# Reading a nanobody interface on glutaredoxin, one replacement at a time

The surface covered here is a mixed patch of the target: a loop with an exposed tyrosine, the edge of a strand, and parts of nearby helices. Acidic side chains are scattered among small and greasy ones. The target is a glutaredoxin from Betaproteobacteria, a family of small enzymes that carry out thiol-disulfide exchange. The binder is a nanobody. Its structures and the verdicts on its binding are all computed; no experiment stands behind them.

Target sequence: MAESSRARPRFTVYSRAYCHLCDDMLEALEALRGEAGFDFEAVDVDADPVLESRFGEFVPVLMHGERELARGRLDSSLVRAYLRDFG

Starting nanobody: QVQLQESGGGSVQAGGSLRLSCVASGSTSNIYNMDWYRQAPGKQRELVAGILSDGTTKYGDFVKGRFTISRDNAKNTVYLQMDSLKPEDTAVYYCAARTLIGGRISPRYWGHGTQVTVSS

In silico complex, binder last:
Amino acid sequence: MAESSRARPRFTVYSRAYCHLCDDMLEALEALRGEAGFDFEAVDVDADPVLESRFGEFVPVLMHGERELARGRLDSSLVRAYLRDFG
Amino acid sequence: QVQLQESGGGSVQAGGSLRLSCVASGSTSNIYNMDWYRQAPGKQRELVAGILSDGTTKYGDFVKGRFTISRDNAKNTVYLQMDSLKPEDTAVYYCAARTLIGGRISPRYWGHGTQVTVSS
Repeated sequence: MAESSRARPRFTVYSRAYCHLCDDMLEALEALRGEAGFDFEAVDVDADPVLESRFGEFVPVLMHGERELARGRLDSSLVRAYLRDFG
Repeated sequence: QVQLQESGGGSVQAGGSLRLSCVASGSTSNIYNMDWYRQAPGKQRELVAGILSDGTTKYGDFVKGRFTISRDNAKNTVYLQMDSLKPEDTAVYYCAARTLIGGRISPRYWGHGTQVTVSS
């Protein structure tokens, strides 16, 4: 099987404007990115009705592809543990 | 890159009014929202008001109809009309903005702030 842990994972944060928890998660991820091997992007759920329907009630939602890593609040130990399984 | 410059701060008696302005410059075509935050000494910065590119507005709970945010797209300027000012509104007021490009939301850009002082 191909070893996926050699690629730098790219996470997606489903987010919306004027969401305090969303802002908190984005700040936490930015801080963690400086010491851990991942990239991420924030996506506005209100820009896409499919994303709003799926994630809107739950933002912020941290995803890696179709796998949900966290919602609401970020636990950096959870992300570090996930990244260890890649490497 | 977006640069933000606030103006219109000053001193006023309680019950008075002020109008703040924030001019955006640089790469302004992708501005997602423009907001006003405030920070009083010893307190955390808090959202006062925000306006999205589609005109949707949001206000902090403490505003209770006293402040109005508006935008002039032709001038890349957002305004905060502050009425019925109270001493507890004393703070530095910051303009902030984010951009949206390809569905991606930028980190927040900040202005330098303008002081508002409300005396009793």

Numbering simply counts along each chain. In the starting model, the binder's CDR1 and CDR2 gathered around the target's Y18, with Y32 also reaching A17 and D44. CDR3 ran along the target's E41, A42 and D44, and its R98 and R108 both paired with D23.

## L100→R

L100, in the binder's CDR3, made only slight contact with the target's D44. This variant put a long, positively charged side chain there.

Predicted binding was stronger, so R100 was carried forward. The new arginine formed a salt bridge with D44 and lay against D44 and A47. Opposite charges meeting is the likely reason for the gain.

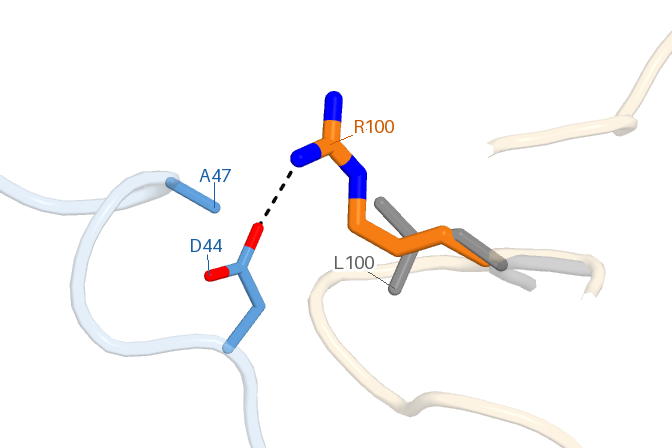
L100→R near the target's D44 and A47, with the old side chain in gray, the new one in orange and the target's residues in blue. Here and below, any dashes link polar atoms that lie close in one sampled model; the discussion ignores those that don't recur across predictions.

## I51→E

I51 sits in CDR2, where its backbone hydrogen-bonded to the target's Y18. The replacement swapped a greasy side chain for an acidic one.

The result was a large predicted loss, and I51 stayed. The backbone hydrogen bond survived, while binder N33 lost its own bond to Y18. The contacts don't fully explain so big a drop; adding negative charge near an acid-rich surface may have contributed.

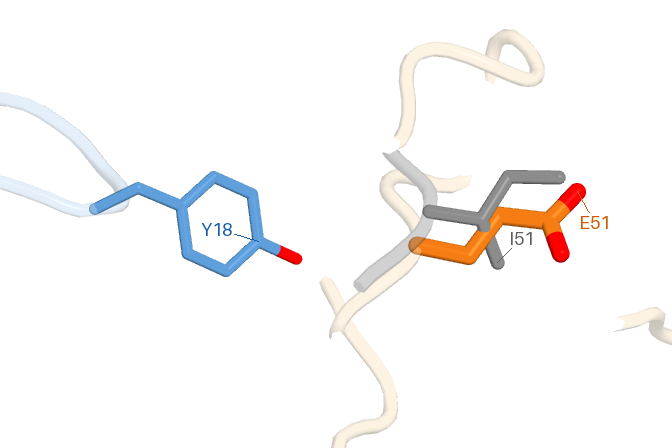
I51→E beside the target's Y18.

## G50→L with L52→K

Both positions are in CDR2. G50 just grazed the target's Y18, whereas L52 rested firmly against it. This variant enlarged the first and gave the second a positive charge.

Predicted binding was far weaker, and the best design so far was unchanged. The model offered no reliable placement for either new side chain. Trading a greasy contact for a charged one at 52 may have hurt, but the pair can't be separated.

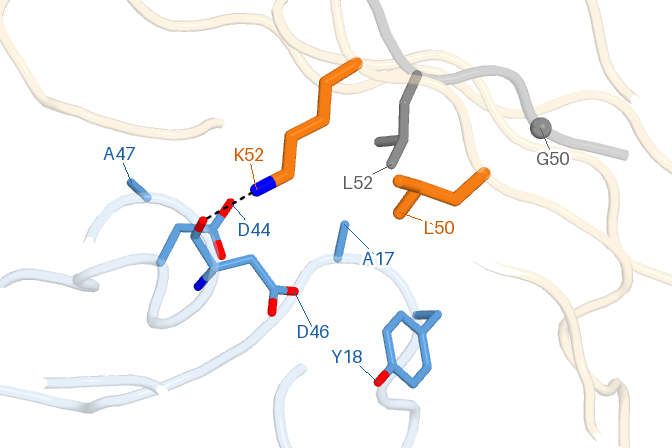
G50→L and L52→K, with the target's A17, Y18, D44, D46 and A47.

## Y32→F with R100→L

Y32, in CDR1, lay against the target's A17 and D44 and hydrogen-bonded to D44. R100 held its salt bridge to the same aspartate. These replacements removed the tyrosine's hydroxyl and the arginine's charge together.

It was a large predicted loss, so both original residues were kept. No trustworthy new contacts could be read. Losing two polar partners for D44 is a plausible cause, with the blame undivided.

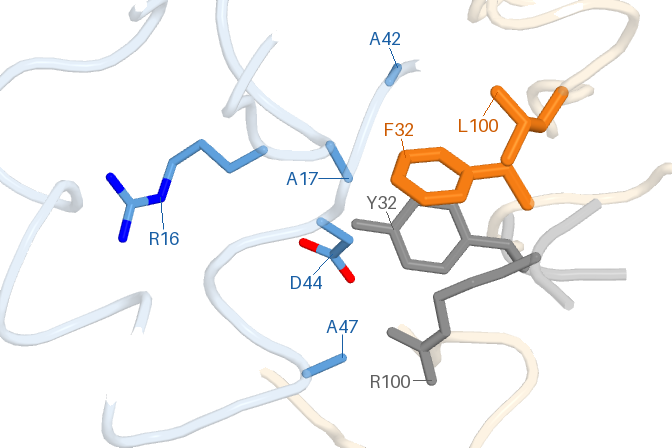
Y32→F and R100→L, with the target's R16, A17, A42, D44 and A47.

## L52→W

Here L52 was changed alone, from a mid-sized greasy side chain resting on the target's Y18 to a much larger aromatic one.

Predicted binding fell a long way, and L52 remained. The tryptophan's position could not be modelled with confidence. Its size is the likeliest problem, since it is greasy too.

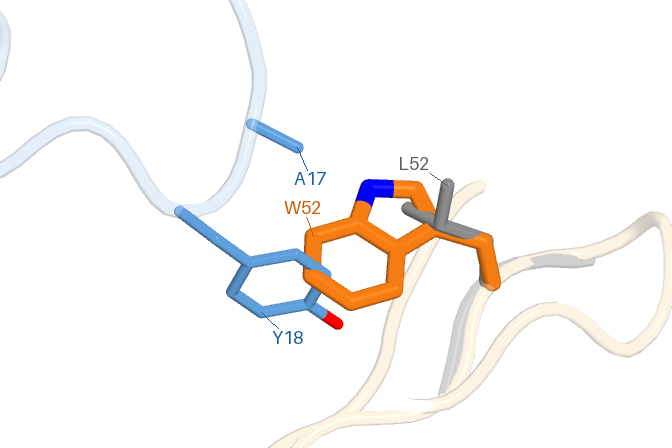
L52→W laid onto the earlier design's pose, with the target's A17 and Y18.

## L52→D

The same leucine, still against Y18, was next replaced by a shorter, negatively charged residue.

Again the variant was predicted to bind far more weakly and was not carried forward. No dependable contacts emerged for D52. An acid cannot replace leucine's greasy contact, which probably mattered.

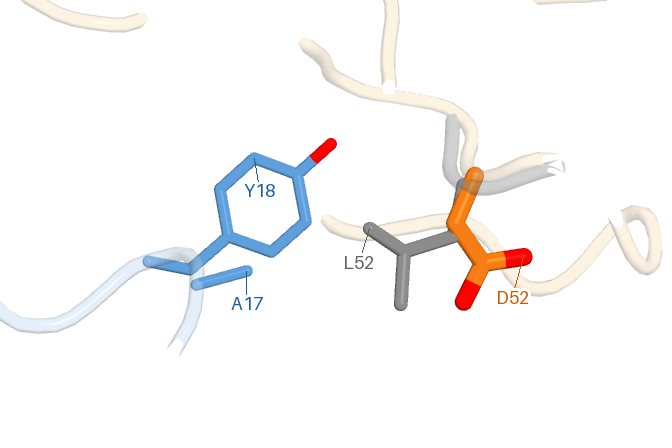
L52→D laid onto the earlier design's pose, with the target's A17 and Y18.

## Y32→P with R98→G

Y32 still touched the target's A17 and D44, and R98, in CDR3, formed a salt bridge with D23. This variant put a rigid proline at the first position and a glycine, with no side chain, at the second.

The predicted loss was large; Y32 and R98 stayed. Neither new residue had a pose worth interpreting. The missing charge opposite D23 is one likely factor, though proline may have done harm of its own.

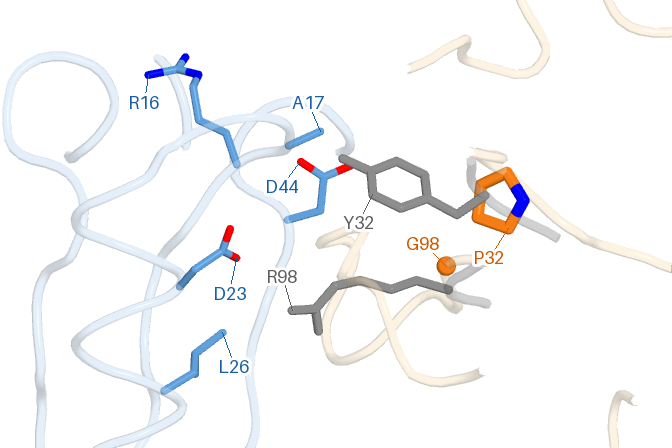
Y32→P and R98→G laid onto the earlier design's pose, with the target's R16, A17, D23, L26 and D44.

## N33→L with D35→S

These CDR1 neighbors both hydrogen-bonded to the target's Y18, and D35 also lay against its side chain. One became greasy, the other a smaller polar residue.

Predicted binding was much weaker, leaving the best design so far in place. The new contacts were too uncertain to describe. Loss of polar partners for Y18 fits the result, but not which replacement cost more.

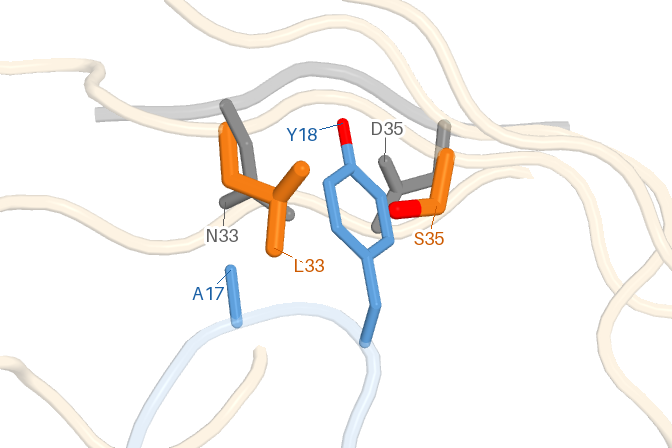
N33→L and D35→S beside the target's A17 and Y18.

## R108→Y

R108, in CDR3, was the second arginine paired with the target's D23. Tyrosine kept a large side chain but gave up the positive charge.

This variant was predicted to bind more weakly, a plain loss rather than a collapse, and R108 was retained. Y108 held no lasting contact with the target. Elsewhere, N33 lost its hydrogen bond to Y18 and I105 its contact with V43. The broken salt bridge is the simplest explanation.

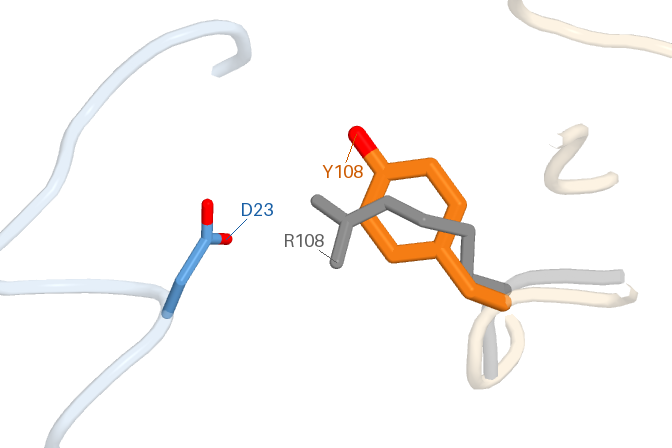
R108→Y near the target's D23.

## G103→V with R108→Y

The tyrosine returned at 108, again in place of the arginine paired with D23. This time it came with a change at G103, a CDR3 residue whose backbone hydrogen-bonded to the backbone of the target's D44. Can a small greasy side chain change the verdict?

It did: predicted binding was stronger, and both replacements were carried forward. V103 kept the backbone bond and added contact with V43, A47 and L51, while Y108 still found no steady partner. Since R108→Y alone had been a predicted loss, the valine appears to supply the gain, at least alongside Y108. Greasy contact is the likely reason.

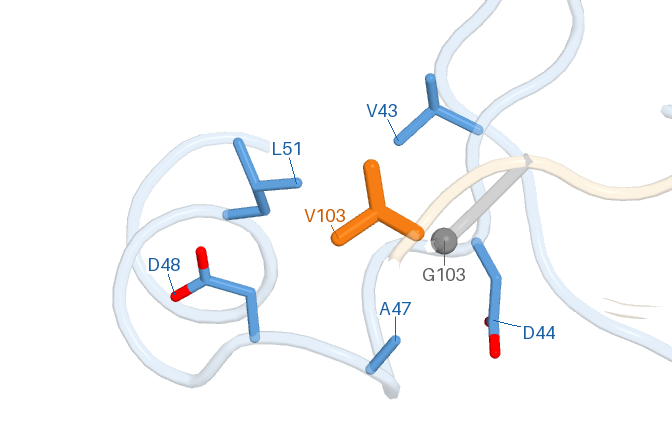
G103→V with the target's V43, D44, A47, D48 and L51.

## I105→F

I105, also in CDR3, lay against the target's A42 and shared a backbone-to-backbone hydrogen bond with it. Phenylalanine is likewise greasy, but larger and aromatic.

The variant brought a predicted gain and became the best design so far. F105 kept the backbone bond and spread over R16, A17, A42 and D44. Binder Y32 gave up its contact with A17 and its hydrogen bond to D44, but the broader greasy contact probably outweighed that.

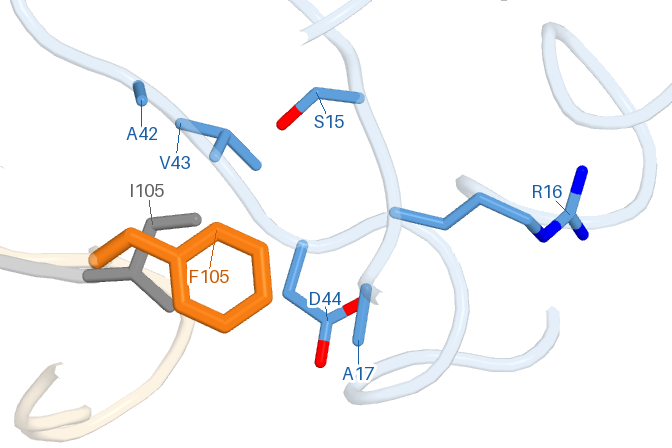
I105→F with the target's S15, R16, A17, A42, V43 and D44.

## N33→M with L52→Y

By now N33 only skimmed the target's Y18, while L52 still rested against it. This variant placed a longer, greasy side chain in CDR1 and an aromatic one with a hydroxyl in CDR2.

Predicted binding dropped sharply, and neither replacement was kept. The model did not settle on usable contacts. Extra bulk around Y18 is a reasonable suspicion, not a demonstrated cause.

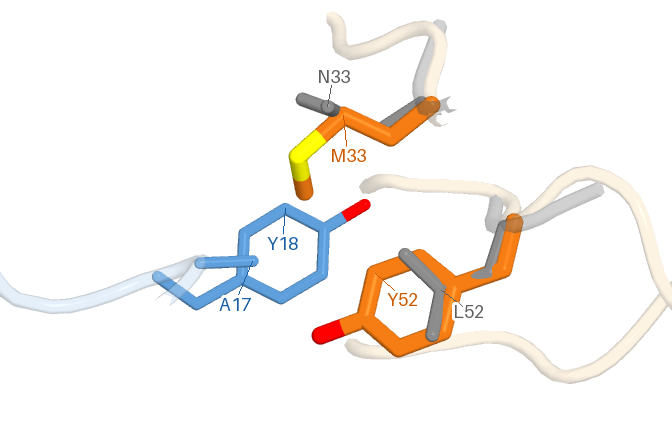
N33→M and L52→Y laid onto the earlier design's pose, with the target's A17 and Y18.

## D35→W

D35 hydrogen-bonded to the target's Y18 and lay against it. Here it alone was replaced, by a large aromatic residue.

This was another large predicted loss, so D35 stayed. W35 had no placement firm enough to read. Tryptophan is far bulkier and lacks the acid group, and either difference could be responsible.

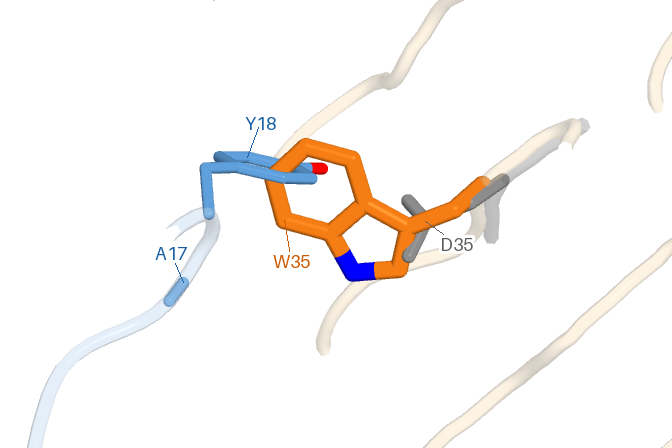
D35→W laid onto the earlier design's pose, with the target's A17 and Y18.

## F105→Y with Y108→T

F105 covered the target's R16, A17, A42 and D44; Y108 merely brushed D23. The first replacement added a hydroxyl to the ring, and the second shortened a side chain.

Predicted binding was weaker, and both aromatic residues were retained. Y105 gained hydrogen bonds to D44 and to the backbone of A17, and touched V43, but no longer lay against R16 or A17. T108 made no steady contact. The contact changes don't clearly explain the loss or divide it between the two.

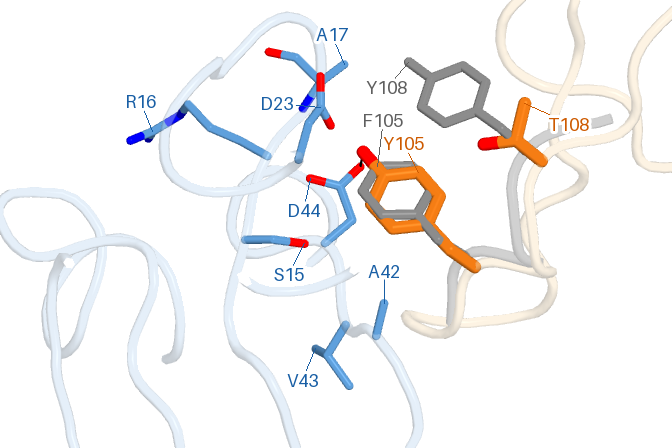
F105→Y and Y108→T, with the target's S15, R16, A17, D23, A42, V43 and D44.

## N33→S with R104→Y

N33 still made only glancing contact with the target's Y18. R104, in CDR3, formed a salt bridge with E41 and lay against it. The variant shortened the first side chain and exchanged the second's charge for an aromatic ring.

Predicted binding was stronger, and both replacements were carried forward. S33 touched Y18 as lightly as before. Y104 lost the salt bridge but lay against E41 and V43, while Y108 now hydrogen-bonded to D23 and rested on it. The added aromatic contact may explain the gain, though the two replacements were never tested apart.

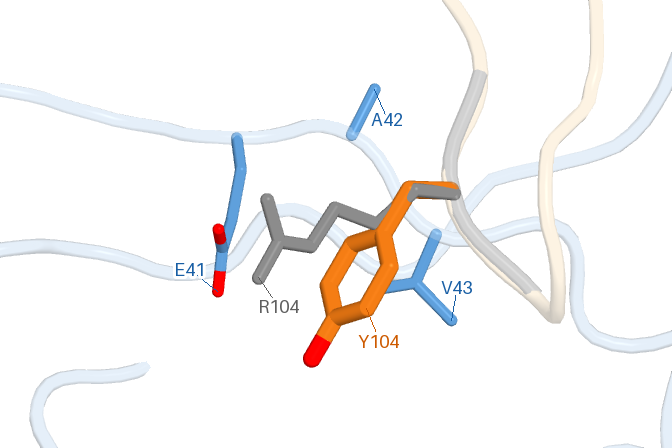
R104→Y with the target's E41, A42 and V43.

## L52→F with F105→L

L52 remained against the target's Y18, and F105 across R16, A17, A42 and D44. This variant put an aromatic ring in CDR2 and removed one from CDR3.

The predicted loss was large, and the best design so far stood. Neither new side chain was placed convincingly. Less greasy coverage at 105 and more bulk at 52 could both have hurt.

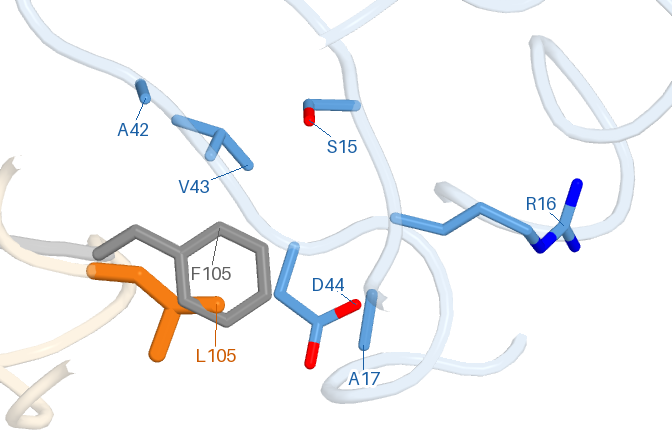
F105→L laid onto the earlier design's pose, with the target's S15, R16, A17, A42, V43 and D44.

## R98→F

R98 still held its salt bridge with the target's D23. Phenylalanine offered size without charge.

Predicted binding was far weaker, and R98 was kept. No reliable contacts could be assigned to F98. Losing the positive charge opposite an aspartate is the likely cause.

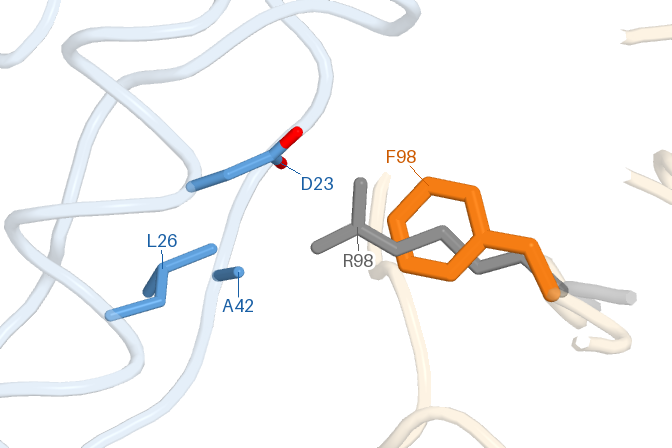
R98→F with the target's D23, L26 and A42.

## R100→Y

R100 paired with the target's D44 and lay against D44 and A47. Tyrosine could still offer a ring and a hydroxyl, but no positive charge.

The outcome was a large predicted loss, so R100 stayed. The model left Y100's contacts unresolved. The lost charge pairing is again the likeliest reason.

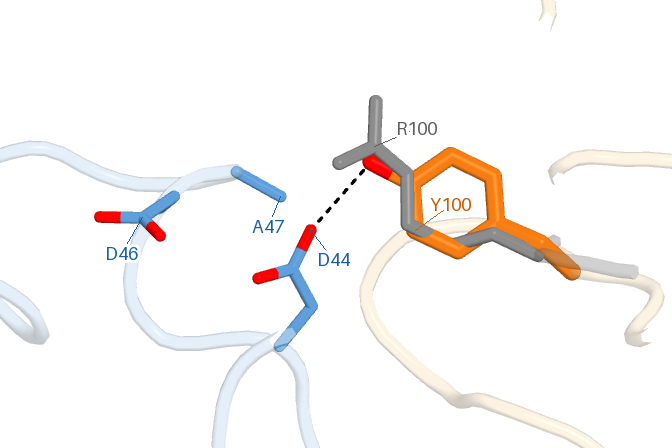
R100→Y with the target's D44, D46 and A47.

## The design that came out on top

The overall best was the variant with N33→S and R104→Y, built on L100→R, G103→V, R108→Y and I105→F. Its predicted binding was far stronger than the starting design's.

Final nanobody: QVQLQESGGGSVQAGGSLRLSCVASGSTSNIYSMDWYRQAPGKQRELVAGILSDGTTKYGDFVKGRFTISRDNAKNTVYLQMDSLKPEDTAVYYCAARTRIGVYFSPYYWGHGTQVTVSS

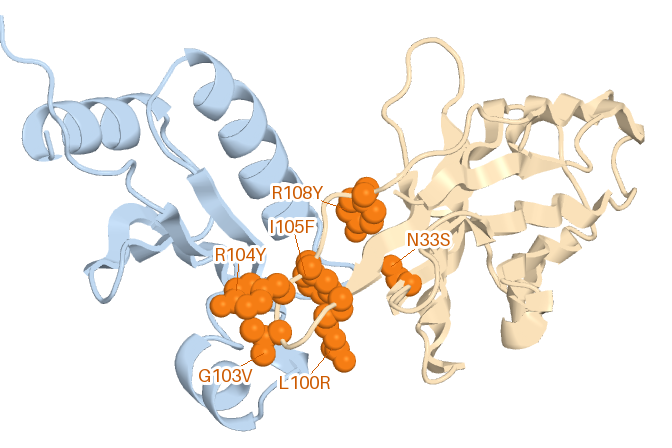
The whole final complex, with the target in pale blue, the binder in pale orange, and the side chains that differ from the start as orange spheres.

## What this target wants from a binder

Around the target's Y18, the predictions favor leucine at 52 and aspartate at 35. Tryptophan and aspartate each failed alone at 52; lysine, tyrosine and phenylalanine failed there in company. At 35, tryptophan failed alone and serine alongside another change. Position 51 is best kept greasy, since glutamate was predicted to be costly.

The target's acids call for positive charge at two points: arginine at 98 facing D23, and arginine at 100 facing D44. Charge is not required everywhere, though. Tyrosine at 108 was acceptable once valine stood at 103, and tyrosine at 104 belonged to a favorable pair despite losing a salt bridge with E41.

Along the strand and neighboring helix, the predictions favor greasy contact: valine at 103 against V43 and A47, and phenylalanine at 105 across R16, A17, A42 and D44. Tyrosine and leucine at 105 did worse, but each came with a second change, so those warnings are softer. Position 33 touches little, and serine there is tolerated at best estimate. Avoid uncharged replacements for R98 or R100, and bulky or charged ones for L52.